Designing a nanobody against a bacterial CBS domain protein

A tryptophan, the only one at this site, sits in a loop of the target, a bacterial CBS domain-containing protein. The rest of the site consists of helices and loops that mix leucines with polar and charged residues.

Target: MIERAIETEDIRALGLGAPITVRTDATLQEVVETLQARHIGCVLVVDPDGKLAGIFTERDLLTKVALRSLDWSKERVADFMTRDPETLRPEDRIAWALKLMHVGGYRHVPLTDADGRPVGVISVKDIVDYIVDLFPSPVLNLPPEPHQTAFSDGESGGEG

Starting nanobody: QVQLVESGGGLVQAGGSLRLSCVVSGSTLSNYLAGWYRQAPGKQRELVAAIDTRDVADYVDSVKGRFTISKDNAKKTVYLQMNSLKPEDTADYFCNLVPRGGGGQSVWGQGTQVTVSS

Here is the predicted structure of the unmutated complex.
Amino acid sequence: MIERAIETEDIRALGLGAPITVRTDATLQEVVETLQARHIGCVLVVDPDGKLAGIFTERDLLTKVALRSLDWSKERVADFMTRDPETLRPEDRIAWALKLMHVGGYRHVPLTDADGRPVGVISVKDIVDYIVDLFPSPVLNLPPEPHQTAFSDGESGGEG
Amino acid sequence: QVQLVESGGGLVQAGGSLRLSCVVSGSTLSNYLAGWYRQAPGKQRELVAAIDTRDVADYVDSVKGRFTISKDNAKKTVYLQMNSLKPEDTADYFCNLVPRGGGGQSVWGQGTQVTVSS
């Protein structure tokens, strides 16, 4: 059941909202304030035409910014972002997103439309949340047999 | 004035374990990104493990499955549990906090030495 859903359903089944974006000329200070205010771990960076130019994450702060003495109010995000990140389309299968994250080591993958405009960001958490939702509803709708419960509960291992 | 004090380093045999602590004073921990970095002799300082404000951890490939970063906001402490230590893990280990608001520089501790003998 879970394997079939992951292999057959596309990314739109995850119910993702609009991505948080900044322009290429945004400062590091503005980006950090956005990450804090929105409670998010990454922003998508767009060019003047509104097309995806890159992604900037909290990990970039730790790997690219923390080791340097910088004025965040003057530094531009475009100088520190990951340019031309690997992307997916909303109609791509969830299994492709998992493969890309696993093989590439990405925790966030931007989604674009046919024109290269950002339309979402998929995270490992989004996929985990989707998987969790597959378990509770179908199992809970089964009529219980009194006293002889045939169900297993209390699995270990972290995934549904 | 935010200050960091690392502790828990020392000499350990290969295969052993150490737990590093980074105690934060002068601020709360909850508004910072936290990372452990290391610097081996003759090499540049590099990120080892990071933890964001939502407690999501990330690791470099060479330590995945062996090291665990965590934090305790109430104790203002960032931890690095290092298991299955190898001689190549020998380095000075540094804690770093990166602010998420109010334009400032990241804050570094003084470091703690880890030596893994074969």
């Amino acid at each position: 059941m879970i394997e079939r859903a992951i292999e057959t359903e596309d990314i739109r089944a995850l119910g993702l909202g609009a991505p948080i974006t900044v322009r290429t000329d945004a400062t590091l200070q503005e980006v950090v304030e956005t990450l804090q205010a929105r409670h998010i771990g990454c922003v998508l960076v767009v060019d003047p035409d509104g097309k995806l130019a890159g992604i900037f994450t909290e990990r970039d702060l730790l790997t690219k910014v923390a080791l340097r003495s910088l004025d965040w109010s003057k530094e531009r995000v475009a100088d520190f972002m990951t340019r031309d990140p690997e992307t997916l389309r909303p109609e791509d299968r969830i299994a492709w997103a998992l493969k890309l994250m696993h093989v590439g080591g990405y925790r966030h993958v931007p989604l674009t439309d046919a024109d290269g405009r950002p339309v979402g960001v998929i995270s490992v958490k989004d996929i985990v949340d989707y998987i969790v939702d597959l378990f509770p509803s179908p199992v809970l709708n089964l009529p219980p047999e009194p006293h002889q419960t045939a169900f297993s509960d209390g699995e270990s291992g972290g995934e549904g | 004035q935010v200050q960091l004090v690392e502790s828990g380093g020392g000499l350990v045999q290969a295969g052993g374990s150490l737990r590093l602590s980074c105690v934060v004073s002068g601020s709360t921990l909850s508004n910072y990104l936290a990372g452990w970095y290391r610097q081996a002799p003759g090499k540049q300082r590099e990120l080892v493990a990071a933890i964001d404000t939502r407690d999501v951890a990330d690791y470099v490939d060479s330590v995945k499955g062996r090291f665990t970063i965590s934090k305790d906001n109430a104790k203002k402490t960032v931890y690095l549990q290092m298991n299955s230590l190898k001689p190549e893990d020998t380095a000075d280990y540094f804690c770093n906090l990166v602010p998420r608001g109010g334009g400032g520089q990241s804050v570094w501790g003084q470091g703690t030495q880890v030596t893994v003998s074969s």

Numbering runs sequentially along each chain, without an antibody scheme. Every structure and outcome here is computed, and none has been checked by experiment. The starting nanobody is the first running best, and it has no reliably modelled position on the target.

Round 1 changes the binder's CDR1 and CDR3 with G35->L + P99->V + S106->W, at positions without established contacts. The result is a predicted loss. The added hydrophobic bulk yields no dependable pose, so contacts cannot explain why.

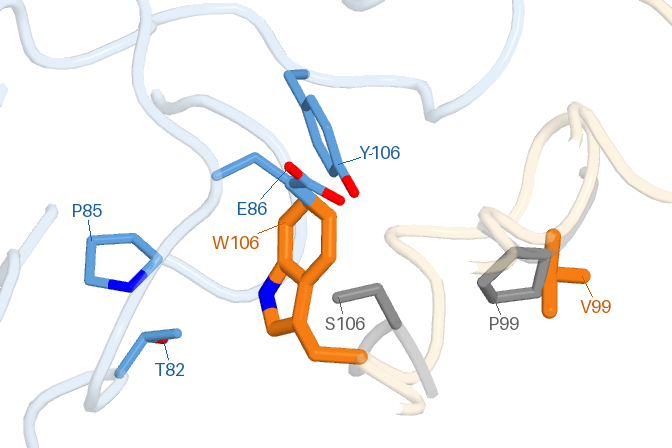
Binder changes P99->V and S106->W are overlaid near target P85, E86 and Y106, with old side chains gray, new ones orange and target residues blue. The close-ups each come from a single predicted structure, whose polar contacts are dashed; some don't hold up in repeat predictions, and the text doesn't count them.

Round 2 puts two positive charges into CDR3 with N96->R + S106->R, again replacing residues with no known partners. Predicted affinity decreases, and the placement stays uncertain.

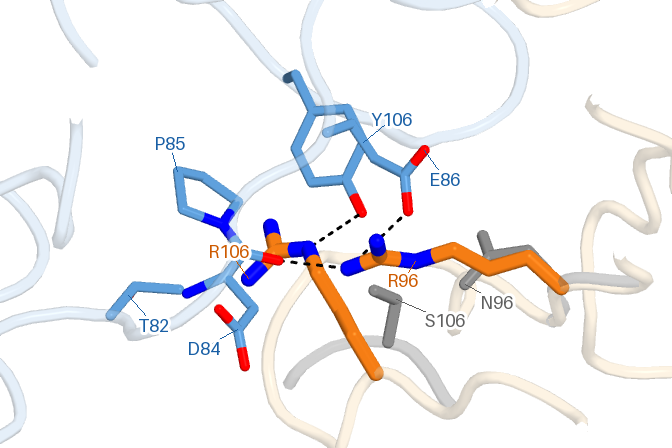
Binder changes N96->R and S106->R are overlaid near target D84, E86 and Y106.

Round 3 tries V56->I + Q105->E, in CDR2 and CDR3, where contacts are likewise undefined. This variant is expected to be a weaker binder, with no trustworthy interface to interpret.

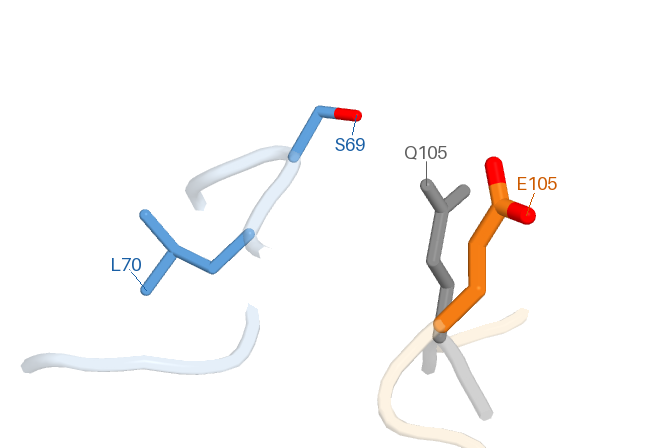
Binder change Q105->E is shown with target S69 and L70.

In round 4, L33->A + V98->P trims a CDR1 side chain and stiffens CDR3, at two more unplaced residues. The pair is expected to reduce affinity, and the binder still fails to settle.

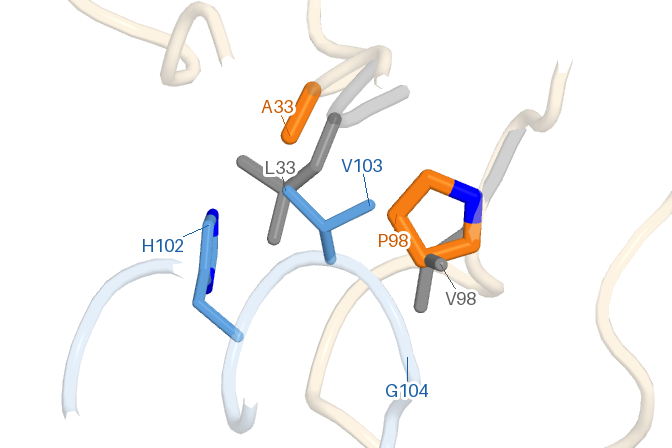
Binder changes L33->A and V98->P are overlaid near target H102, V103 and G104.

Round 5 brings large rings to CDR2 and CDR3 through Y59->W + G103->Y, neither position having a defined contact. Predicted affinity is essentially unchanged. No clear pose emerges, and the starting design remains the running best.

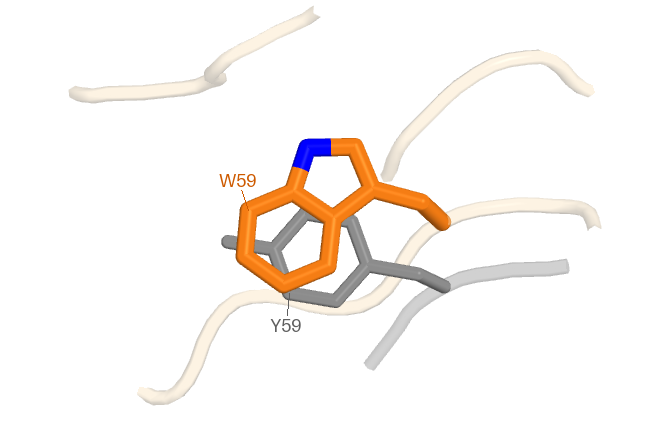
Binder change Y59->W is shown with no target residue near enough to draw.

Round 6 combines R54->Q + P99->V, replacing a CDR2 arginine and a CDR3 proline that have no assigned partners. This is a predicted gain and becomes the running best. A pose appears in which binder Q54 hydrogen-bonds to the backbone of target H39, while V99 makes no lasting contact. A neutral amide may suit a site already carrying target R59 and R107, though releasing the proline could also matter.

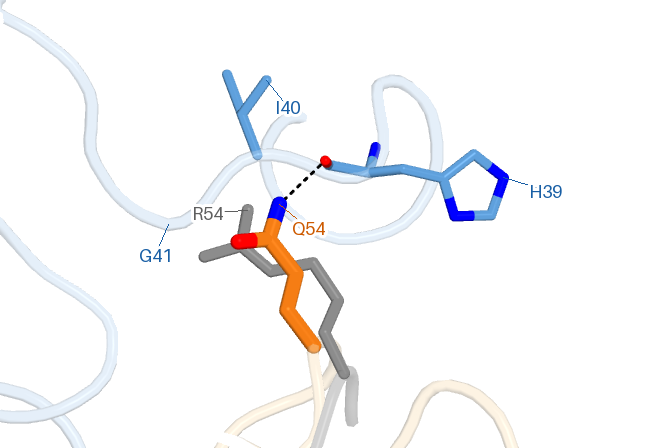
Binder change R54->Q is shown with target H39, I40 and G41.

Round 7 tests N31->T + L33->N + V98->I. Binder N31 grazes target Q36 and H39, L33 rests against target E58, L61 and L62, and V98 lies on the target's tryptophan, W72. Predicted affinity decreases sharply, and the pose dissolves. A polar asparagine facing two leucines is a plausible cause, but the three changes cannot be separated.

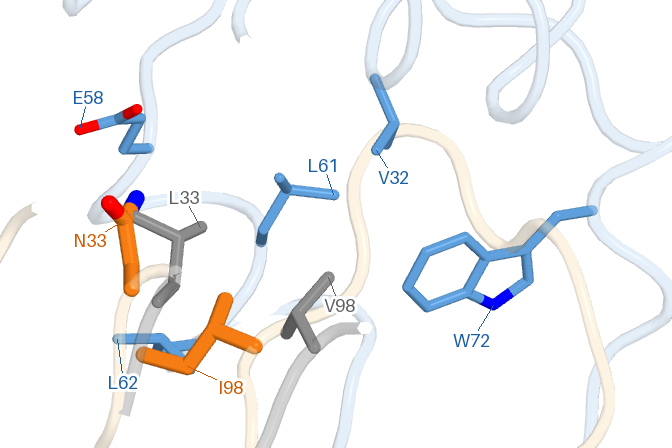
Binder changes L33->N and V98->I are overlaid near target E58, L61, L62 and W72.

Round 8 makes G103->Y alone, at a CDR3 glycine that just brushes target Q29. The predicted loss is large, and no reliable pose survives. The loop may need glycine's flexibility or lack room for a ring. The same change perhaps passed unnoticed in round 5 because there was no settled interface to disturb.

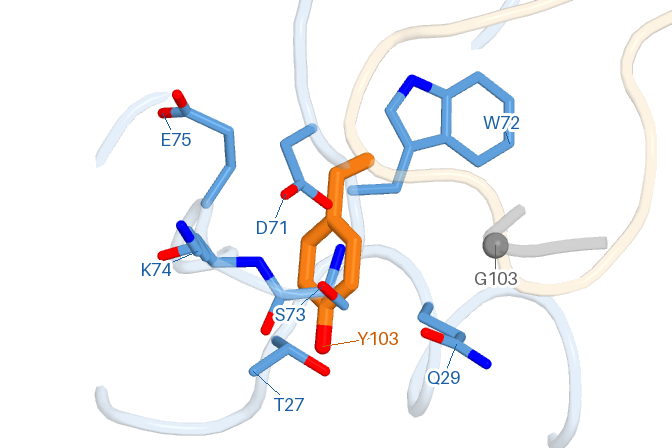
Binder change G103->Y is overlaid near target Q29, W72 and S73.

Round 9 pairs L33->V + D58->T. Binder L33 contacts the target helix bearing L61 and L62, and D58 in CDR2 forms a salt bridge with target R59. The variant is expected to be a much weaker binder and has no stable placement. Valine has less reach and threonine has no charge, so either could be responsible.

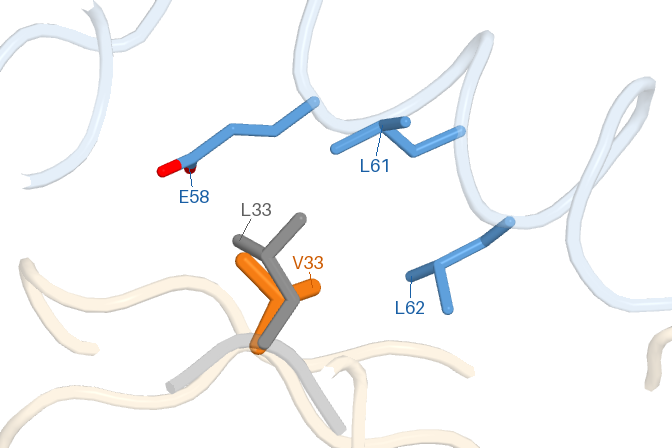
Binder change L33->V is shown with target E58, L61 and L62.

Round 10 applies N31->G + D58->E + V99->A, altering the light contact with target Q36 and H39, the bridge to target R59, and a residue with no steady partner. Predicted affinity decreases, and the pose becomes uncertain. Glutamate keeps the charge, so its extra length may matter, but so may the two trimmed side chains.

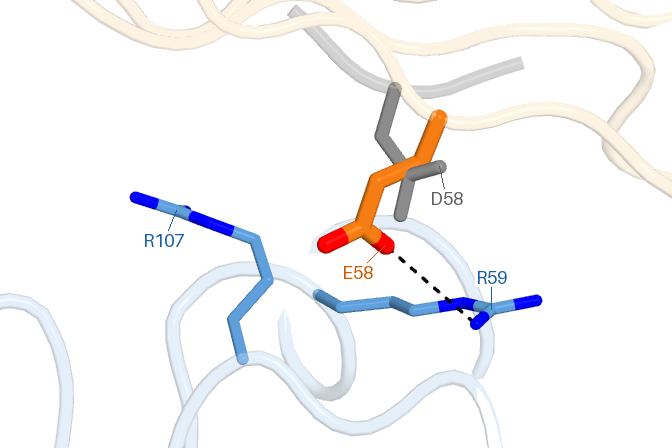
Binder change D58->E is shown with target R59 and R107.

Round 11 introduces L33->I + G104->R, at the leucine facing target L61 and L62 and a glycine that skims target Q29 and W72. These changes are expected to reduce affinity greatly, and the pose is lost. Isoleucine's branch near the backbone may fit poorly, or arginine may crowd CDR3.

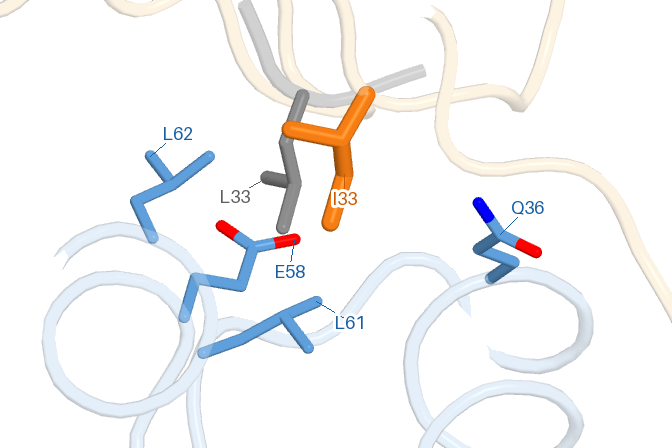
Binder change L33->I is shown with target Q36, E58, L61 and L62.

Round 12 tests L33->R by itself, at the same contact with target E58, L61 and L62. A large predicted loss follows, with no credible pose. Although target E58 offers an opposite charge, burying arginine against the leucines probably costs too much. The round 6 design is still the running best.

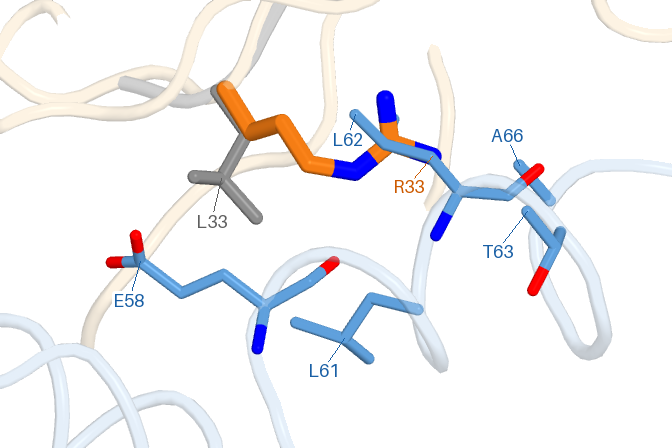
Binder change L33->R is overlaid near target E58, L61 and L62.

Round 13 makes V56->Q + R100->V, where binder V56 leans on target R107 and R100 on target Q36. Predicted affinity increases, and both changes carry forward. The pose shifts: Q56 keeps the R107 contact, V100 meets target V32 and L35 as well as Q36, and binder S106 leaves target W72. A compact nonpolar residue plausibly suits that helix face, although valine's contribution is not isolated.

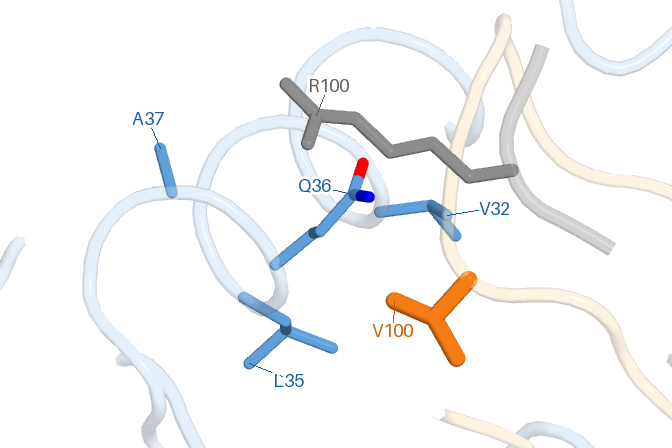
Binder change R100->V is shown with target V32, L35 and Q36.

Round 14 tries T53->F in CDR2, where threonine sits against target E58 and hydrogen-bonds to it through both side chain and backbone. The variant is expected to be a stronger binder and becomes the running best. F53 keeps the backbone bond and spreads over target L35, Q36 and E58. As the pose adjusts, binder N31 gains a backbone hydrogen bond to target Q36, binder L47 and A50 reach target L62, and binder W108 lets go of target A66. The ring's added packing apparently outweighs the lost hydroxyl bond.

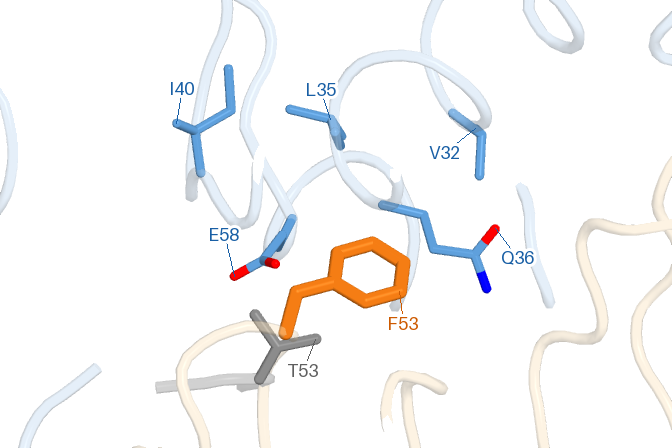
Binder change T53->F is shown with target L35, Q36 and E58.

Round 15 combines L33->M + V99->G + Q105->E. Binder L33 now touches target L61 and L62, V99 has no steady partner, and Q105 only grazes target W72. The set is expected to enhance affinity and is kept. M33 extends to target E58, G99 lightly meets target V32, Q36 and W72, and E105 lies against W72. Binder F53 and V98 also reach target L61, while V100 trades its packing on target Q36 for Q29. Flexible methionine and glycine may allow a closer fit, but no single change can take the credit.

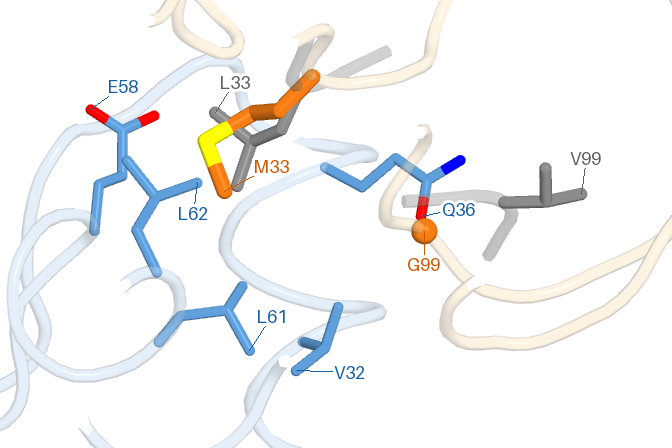
Binder changes L33->M and V99->G are shown with target V32, Q36, E58, L61 and L62.

The round 15 design is the best overall, with a confidently modelled interface and a large predicted gain over the start. It carries L33->M + T53->F + R54->Q + V56->Q + P99->G + R100->V + Q105->E.

Final nanobody: QVQLVESGGGLVQAGGSLRLSCVVSGSTLSNYMAGWYRQAPGKQRELVAAIDFQDQADYVDSVKGRFTISKDNAKKTVYLQMNSLKPEDTADYFCNLVGVGGGGESVWGQGTQVTVSS

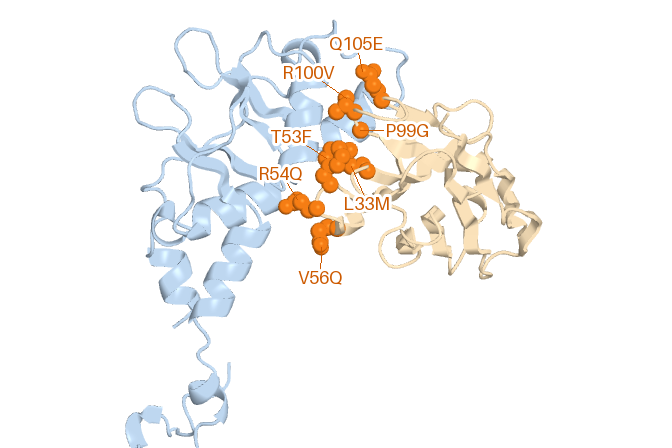
The final complex shows the target in pale blue, the binder in pale orange and the side chains that differ from the start as orange spheres.

For this target, the predictions favor nonpolar coverage of L35, L61, L62 and W72. On the binder, that means an aromatic ring at 53, valines at 98 and 100, and leucine or methionine at 33, where reach without a charge or a branch near the backbone seems to fit. Framework residues Y37, R45, L47 and W108 extend the interface across target L62, T63 and L67.

Around this core, the predictions favor binder D58 bridging target R59 and R107, a neutral Q54 beside target H39, and E105 against target W72, though none was tested alone. The clearest things to avoid are arginine at binder position 33 and tyrosine at 103. With less certainty, the predictions also discourage short, polar or beta-branched residues at 33, bulk at 104, and replacing the aspartate at 58.